Edits to a minibinder against FlgB

The target is the bacterial flagellar basal body rod protein FlgB: MDLLSSMRISATGLSAQSTRMNTISSNIANAETAGYKRKDPVMEANTDRQSFGEILKDSMDEHAQGVLVTDIAEDNRPPRLEYNPKHPKARADGYVEMPNVSVVEETANMVAASRAYEANLTAINAAKAMALKALDIGR

The starting binder is: MTTAQAVRRLFVRLYRRQIRLAREIRRDFIEAGASPDDPELVGLVETIEEAARYLAEAIADLDFADQ

Folding the sequences together gives this model.
């Protein structure tokens, strides 16, 4: 596998983490939007490929490097009920269905996603440096 | 500073790093002798730029929420 192909495999990890960050953004943006349901990315291991980060696993978060997002699911936990009979989306009993979003939980997910994203960027930068050095030597 | 504002600032920083990385990869490999049309180089840059577009969408969502 040539170095550019290995770099491209590592770069697909950025898409997985960016999708997770998109989901976190949507959840945070809609944390107080009546009727919104929390989104949860379905993450699966990419077992058929070897990213540059997997080659360098001592210096990388290997879970961040070998993960794909295969689906965006709605969180099945029940909504939070708030009594607000004047709300436009209030039910007949005066309760509004508010999202099952926890700021603490979303913050933890944001930290994990950002760490994985930075690990992917670091791995790609390292692979770039190695690939350029290999080309320079082989000239 | 709100949680949304803090997350947005982080995502902008990561977005800027990623766009810079894509630009530097293309430039550096071309200067090292790669063809600008090399399918592996083009594919790599496009993959990184696509991921950056997802970040731009995330930032836009947080901008809307901040209003």
């Amino acid at each position: 596998m040539d170095l550019l192909s290995s770099m491209r495999i590592s770069a697909t990890g950025l898409s997985a983490q960016s999708t997770r960050m998109n989901t976190i953004s949507s959840n945070i943006a809609n944390a107080e939007t009546a009727g919104y349901k929390r989104k949860d990315p379905v993450m699966e291991a990419n077992t058929d490929r070897q990213s540059f980060g997997e080659i360098l696993k001592d210096s990388m978060d290997e879970h961040a490097q070998g993960v794909l997002v295969t689906d965006i699911a709605e969180d099945n936990r029940p909504p939070r009920l708030e009594y607000n009979p004047k709300h436009p989306k209030a039910r007949a009993d005066g309760y509004v269905e508010m999202p099952n979003v926890s700021v603490v939980e979303e913050t933890a997910n944001m930290v994990a996603a950002s760490r994985a994203y930075e690990a992917n960027l670091t791995a790609i930068n390292a692979a770039k440096a190695m690939a350029l050095k290999a080309l320079d030597i082989g000239r | 500073m709100t949680t949304a504002q803090a997350v947005r600032r982080l995502f902008v920083r990561l977005y800027r790093r990623q766009i810079r990385l894509a630009r530097e990869i293309r430039r550096d490999f071309i200067e090292a002798g790669a063809s600008p049309d090399d399918p592996e180089l083009v594919g790599l840059v496009e993959t990184i730029e696509e991921a950056a577009r997802y970040l731009a969408e995330a930032i836009a969502d947080l901008d809307f929420a901040d209003q």

Every structure and outcome here reflects a computed view of the interface, and none comes from a laboratory measurement.

The first step is p.Leu44Ile, in the binder's second helix, where leucine lies against the target's Met7 and Arg8. It would seem that the edit leaves predicted affinity where it was. Isoleucine keeps both contacts and reaches target Leu4, so either aliphatic shape probably serves. The starting design remains the incumbent.

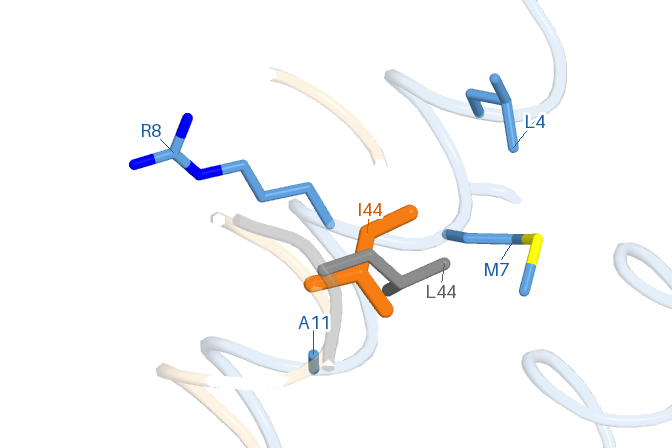
The p.Leu44Ile edit, old side chain gray and new orange, with target Leu4, Met7, Arg8 and Ala11 in blue. The close-ups each come from a single predicted structure, whose polar contacts are dashed; the discussion ignores those that don't recur across predictions.

Further along that helix, p.Tyr54Lys replaces a tyrosine that touches target Ser18 and shares a backbone hydrogen bond with target Asn22. The mutation boosts predicted affinity. Lysine retains both interactions and adds a hydrogen bond to target Thr19, suggesting that a flexible donor suits this polar patch. This variant becomes the incumbent.

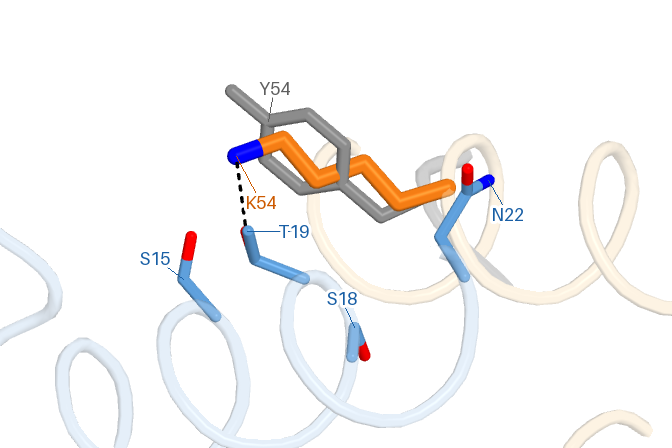
The p.Tyr54Lys edit beside target Ser15, Ser18, Thr19 and Asn22.

In the first helix, p.Glu24His replaces a glutamate salt-bridged to target Lys128. With histidine in place, modelled binding stays level. The ring only grazes the lysine, but binder Asp28 also pairs with that charge and may cover the loss. The incumbent stands.

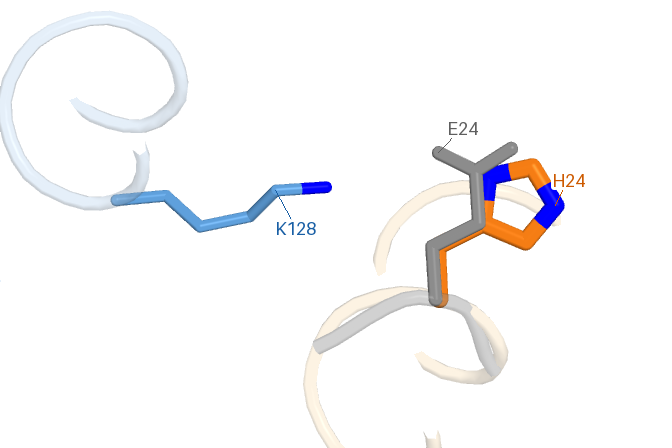
The p.Glu24His edit with target Lys128.

Next, p.Leu62Phe changes a leucine resting against target Ser25 and Ile28. Introduce it and what you get is a decline in predicted binding. Phenylalanine trades Ile28 for target Met110, while binder Leu10 loses Met110 and binder Thr3 loses target Val103. The ring may crowd out neighbouring contacts, and leucine stays.

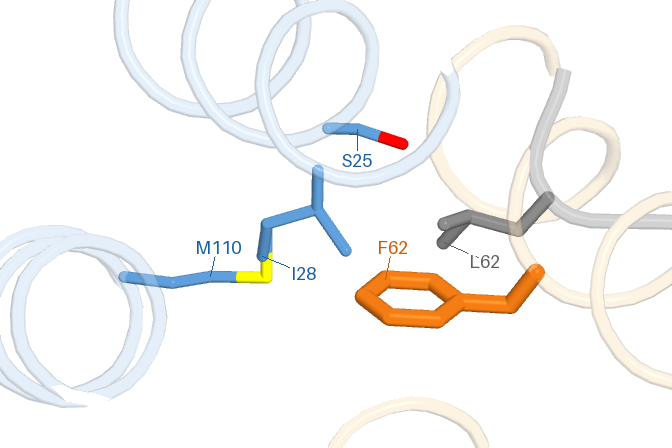
The p.Leu62Phe edit among target Ser25, Ile28 and Met110.

The p.Arg17Phe edit replaces a first-helix arginine lying against target Leu121. It would seem to leave computed affinity lower. Phenylalanine still meets Leu121, and nearby binder residues even gain contacts, so the contacts do not explain the result. Arginine is retained.

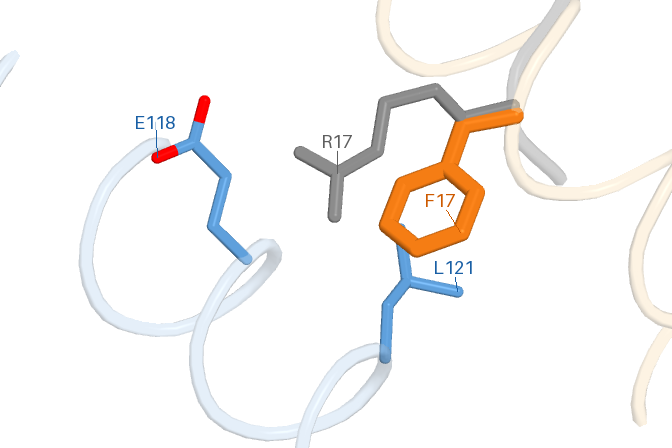
The p.Arg17Phe edit near target Glu118 and Leu121.

Late in the second helix, p.Asp61Thr alters an aspartate that only skims target Asn22, Ser25, Ser26 and Ala29. The mutation raises predicted affinity. Threonine settles against Ser25, and binder Val7 picks up target Ile28. A neutral side chain plausibly costs less to desolvate against this uncharged surface. The edit joins Lys54 in the incumbent.

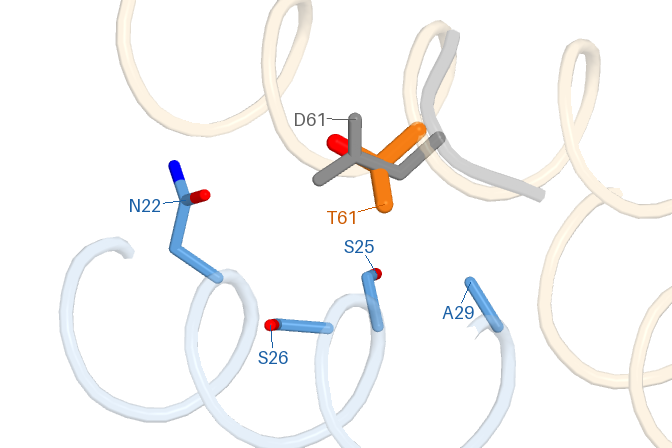
The p.Asp61Thr edit with target Asn22, Ser25, Ser26 and Ala29.

With p.Leu10Gly, the first helix gives up a side chain that touches target Met110 and Ser114. With glycine in place, predicted binding holds level. Glycine makes no lasting contact, so that packing appears dispensable, but the incumbent keeps its leucine.

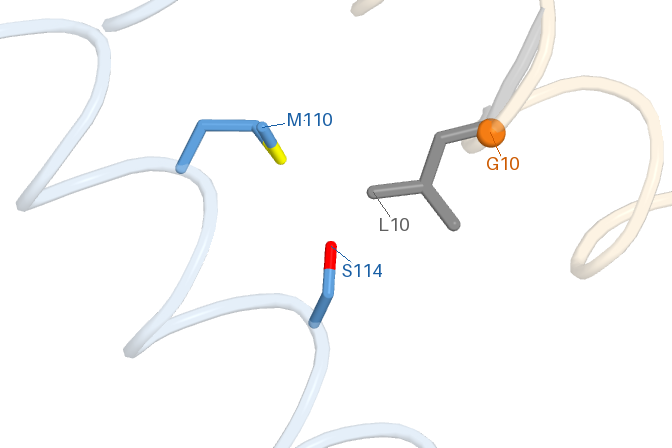
The p.Leu10Gly edit opposite target Met110 and Ser114.

In the second helix, p.Thr47Ala trims a threonine that meets target Ala11 and Thr12. Introduce it and you get no real shift in modelled binding. Alanine merely brushes target Arg8 and Ala11, and binder Val7 loses target Ile28, so these contacts probably contribute little. The edit is not carried forward.

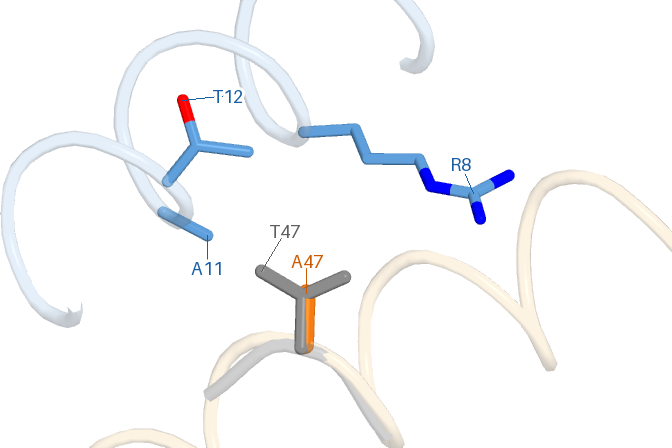
The p.Thr47Ala edit beside target Arg8, Ala11 and Thr12.

The next step, p.Arg17Ile, returns to an arginine that now forms a salt bridge with target Glu118 as well as touching target Leu121. Predicted affinity would seem to stay where it was. Isoleucine hardly reaches Leu121, but binder Arg13 takes over the bridge, which may compensate. The incumbent is unchanged.

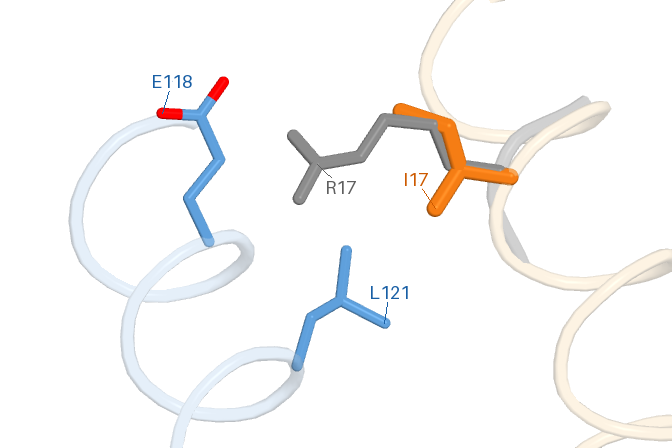
The p.Arg17Ile edit near target Glu118 and Leu121.

The p.Phe11Arg edit replaces a first-helix ring seated against target Met21 and Met110. This mutation compromises predicted affinity. Arginine makes only glancing contact with target Ser18, Met21 and Asn22, and the binder shifts, gaining some contacts but losing others as far away as target Leu135. The methionines probably favor a nonpolar partner over a charge. Phenylalanine stays.

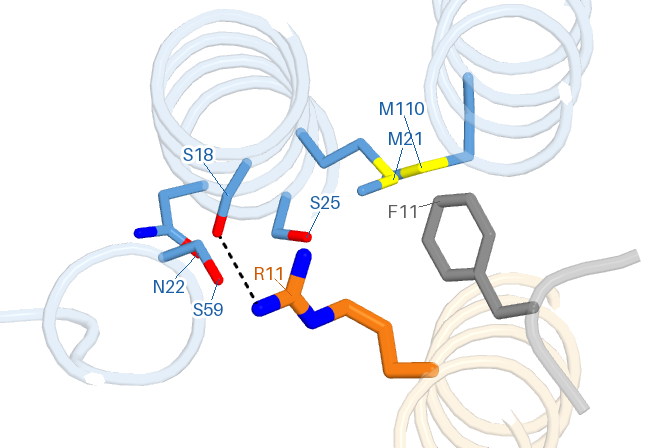
The p.Phe11Arg edit with target residues including Ser18, Met21, Asn22 and Met110.

Early in the second helix, p.Glu40His changes a glutamate that touches target Leu4 and sits near the like charge of target Asp2. With histidine in place, computed binding stays level. The repulsion goes, but so does most of the Leu4 contact, and the two effects may cancel. The incumbent stands.

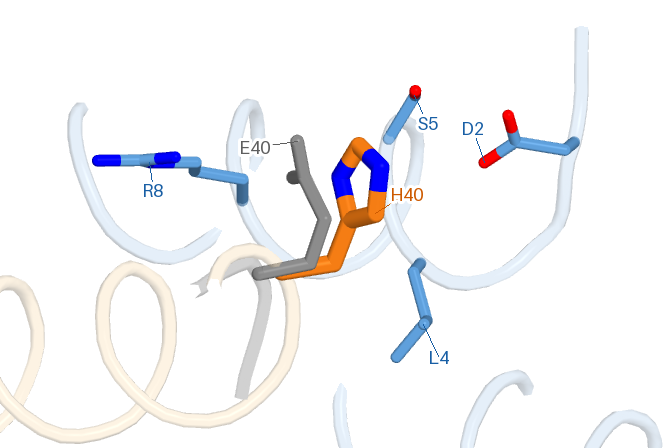
The p.Glu40His edit among target Asp2, Leu4, Ser5 and Arg8.

Then p.Glu31Asp shortens a first-helix glutamate that has no persistent partner on the target. Introduce it and predicted binding shows no shift. Although binder Phe29 gains target Lys128, aspartate itself stays out of contact, which probably explains the indifference. Glutamate is retained.

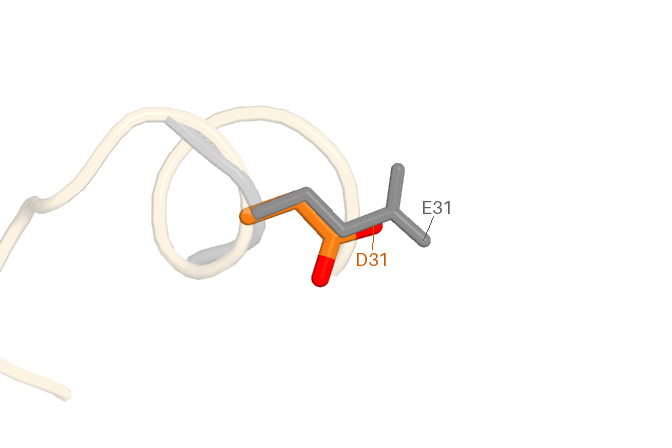
The p.Glu31Asp edit, with no target residue close enough to draw.

The p.Glu31Asn edit removes the charge from the same unengaged position. It would seem to leave expected affinity unchanged. Asparagine just brushes target Arg139, consistent with a peripheral site where charge matters little. The incumbent stays as it is.

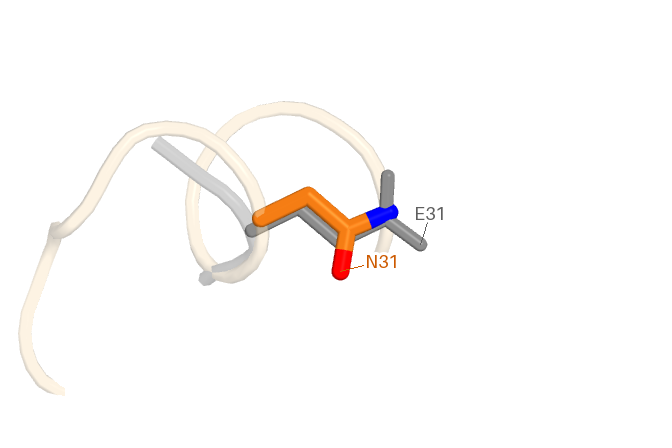
The p.Glu31Asn edit, with no target residue within drawing range.

With p.Arg17Pro, proline replaces the arginine that engages target Glu118 and Leu121. The mutation spares predicted affinity. Proline holds neither contact and would ordinarily strain a helix, so the tolerance is surprising. Arginine's contacts appear dispensable, which suggests the earlier phenylalanine penalty is specific to that side chain. The incumbent keeps arginine.

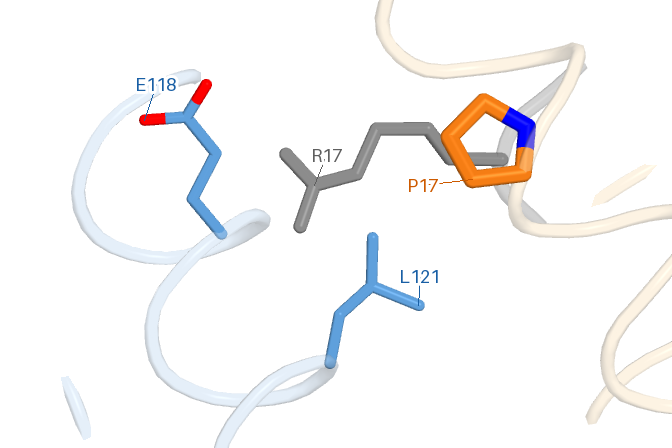
The p.Arg17Pro edit near target Glu118 and Leu121.

Late in the first helix, p.Phe29Glu replaces a ring nestled among target Leu4, Met7, Ala131, Leu132 and Leu135. With glutamate in place, predicted binding falls. Only the Leu4 contact survives, and binder Ile25 also loses Met7. A carboxylate is presumably a poor occupant for this hydrophobic pocket, and the edit is dropped.

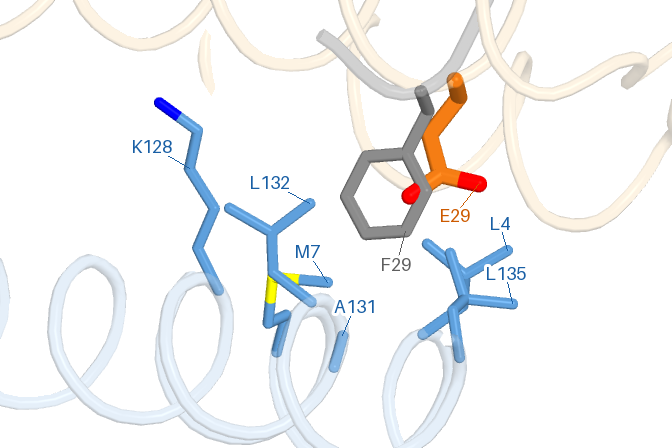
The p.Phe29Glu edit among target Leu4, Met7, Lys128, Ala131, Leu132 and Leu135.

The p.Ile48Phe edit enlarges a second-helix residue that only grazes target Ala11 in the incumbent. Introduce it and what you get is weaker modelled binding. Yet the ring meets target Ala11, Leu14 and Ile124, and binder Gln18 and Leu21 gain contacts too. The bulk may carry a steric cost, though the contacts alone do not show one. Isoleucine stays.

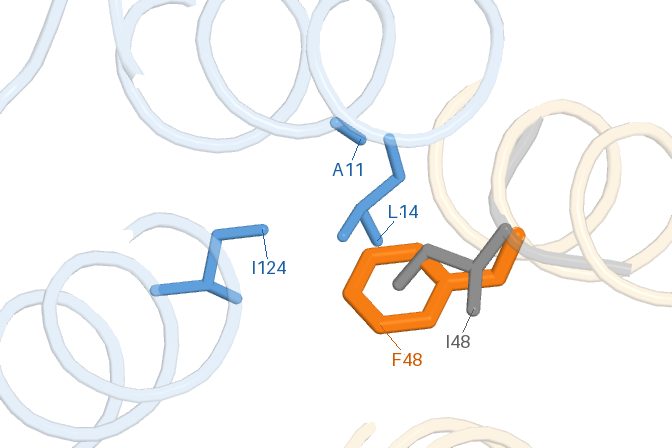
The p.Ile48Phe edit against target Ala11, Leu14 and Ile124.

Midway along the first helix, p.Gln18Thr shortens a glutamine that both leans on and hydrogen-bonds to target Tyr117. It would seem that this leaves predicted affinity higher. Threonine gives up the packing but keeps the hydrogen bond, perhaps making it with less flexibility to lose. The edit enters the incumbent.

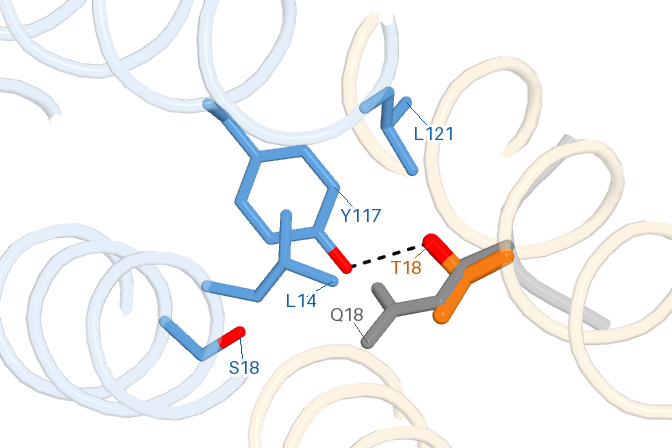
The p.Gln18Thr edit with target Leu14, Ser18, Tyr117 and Leu121.

In the second helix, p.Ala58Leu enlarges an alanine tucked against target Met21 and Asn22, with backbone hydrogen bonds to target Asn22 and Ser25. The mutation compromises predicted affinity. Leucine touches only Asn22 and loses both bonds. Binder Leu14 gains Met21, but binder Thr3, Val7 and Leu10 lose contacts with target Val103 or Met110. The larger side chain probably props the surfaces apart, and alanine stays.

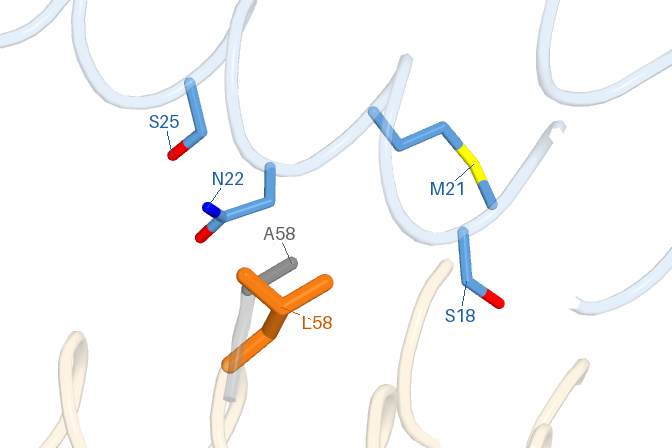
The p.Ala58Leu edit beside target Ser18, Met21, Asn22 and Ser25.

The best design of the series carries p.Gln18Thr, p.Tyr54Lys and p.Asp61Thr. Its interface is confidently modelled, and its predicted binding ranks far above that of the start.

Its sequence is: MTTAQAVRRLFVRLYRRTIRLAREIRRDFIEAGASPDDPELVGLVETIEEAARKLAEAIATLDFADQ

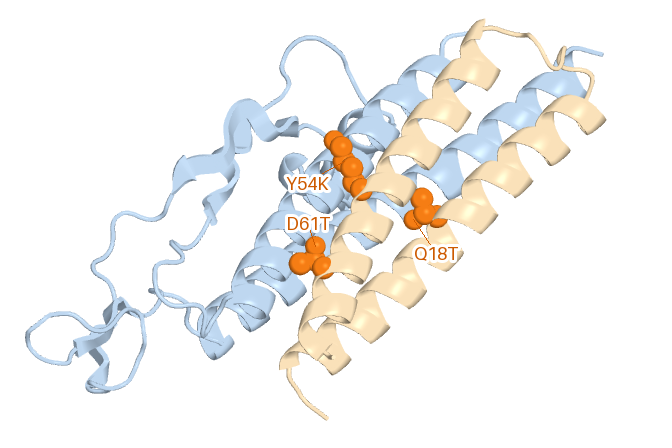
The whole final complex, target pale blue and binder pale orange, with side chains that differ from the start as orange spheres.

Against FlgB, the predictions favor two helices that combine hydrophobic anchors with well-fitted polar residues. Binder Phe11 covers target Met21 and Met110, and binder Phe29 fills the pocket around target Leu4, Ala131, Leu132 and Leu135. Size matters along the binder's second helix, where Ala58 is preferred to leucine, and Ile48 and Leu62 to phenylalanine. The favored polar residues on the binder are Thr18, hydrogen-bonded to target Tyr117; Lys54, whose side chain bonds to target Ser15 and Thr19 in the final model; and a neutral Thr61 against target Ser25.

Binder positions 10, 24, 31, 40, 44 and 47 tolerate the substitutions tried, at least singly, and position 17 accepts isoleucine or proline but fares worse with phenylalanine. What the predictions disfavor is charge in place of either aromatic anchor, and extra bulk at binder positions 48, 58 and 62, even when it brings new contacts.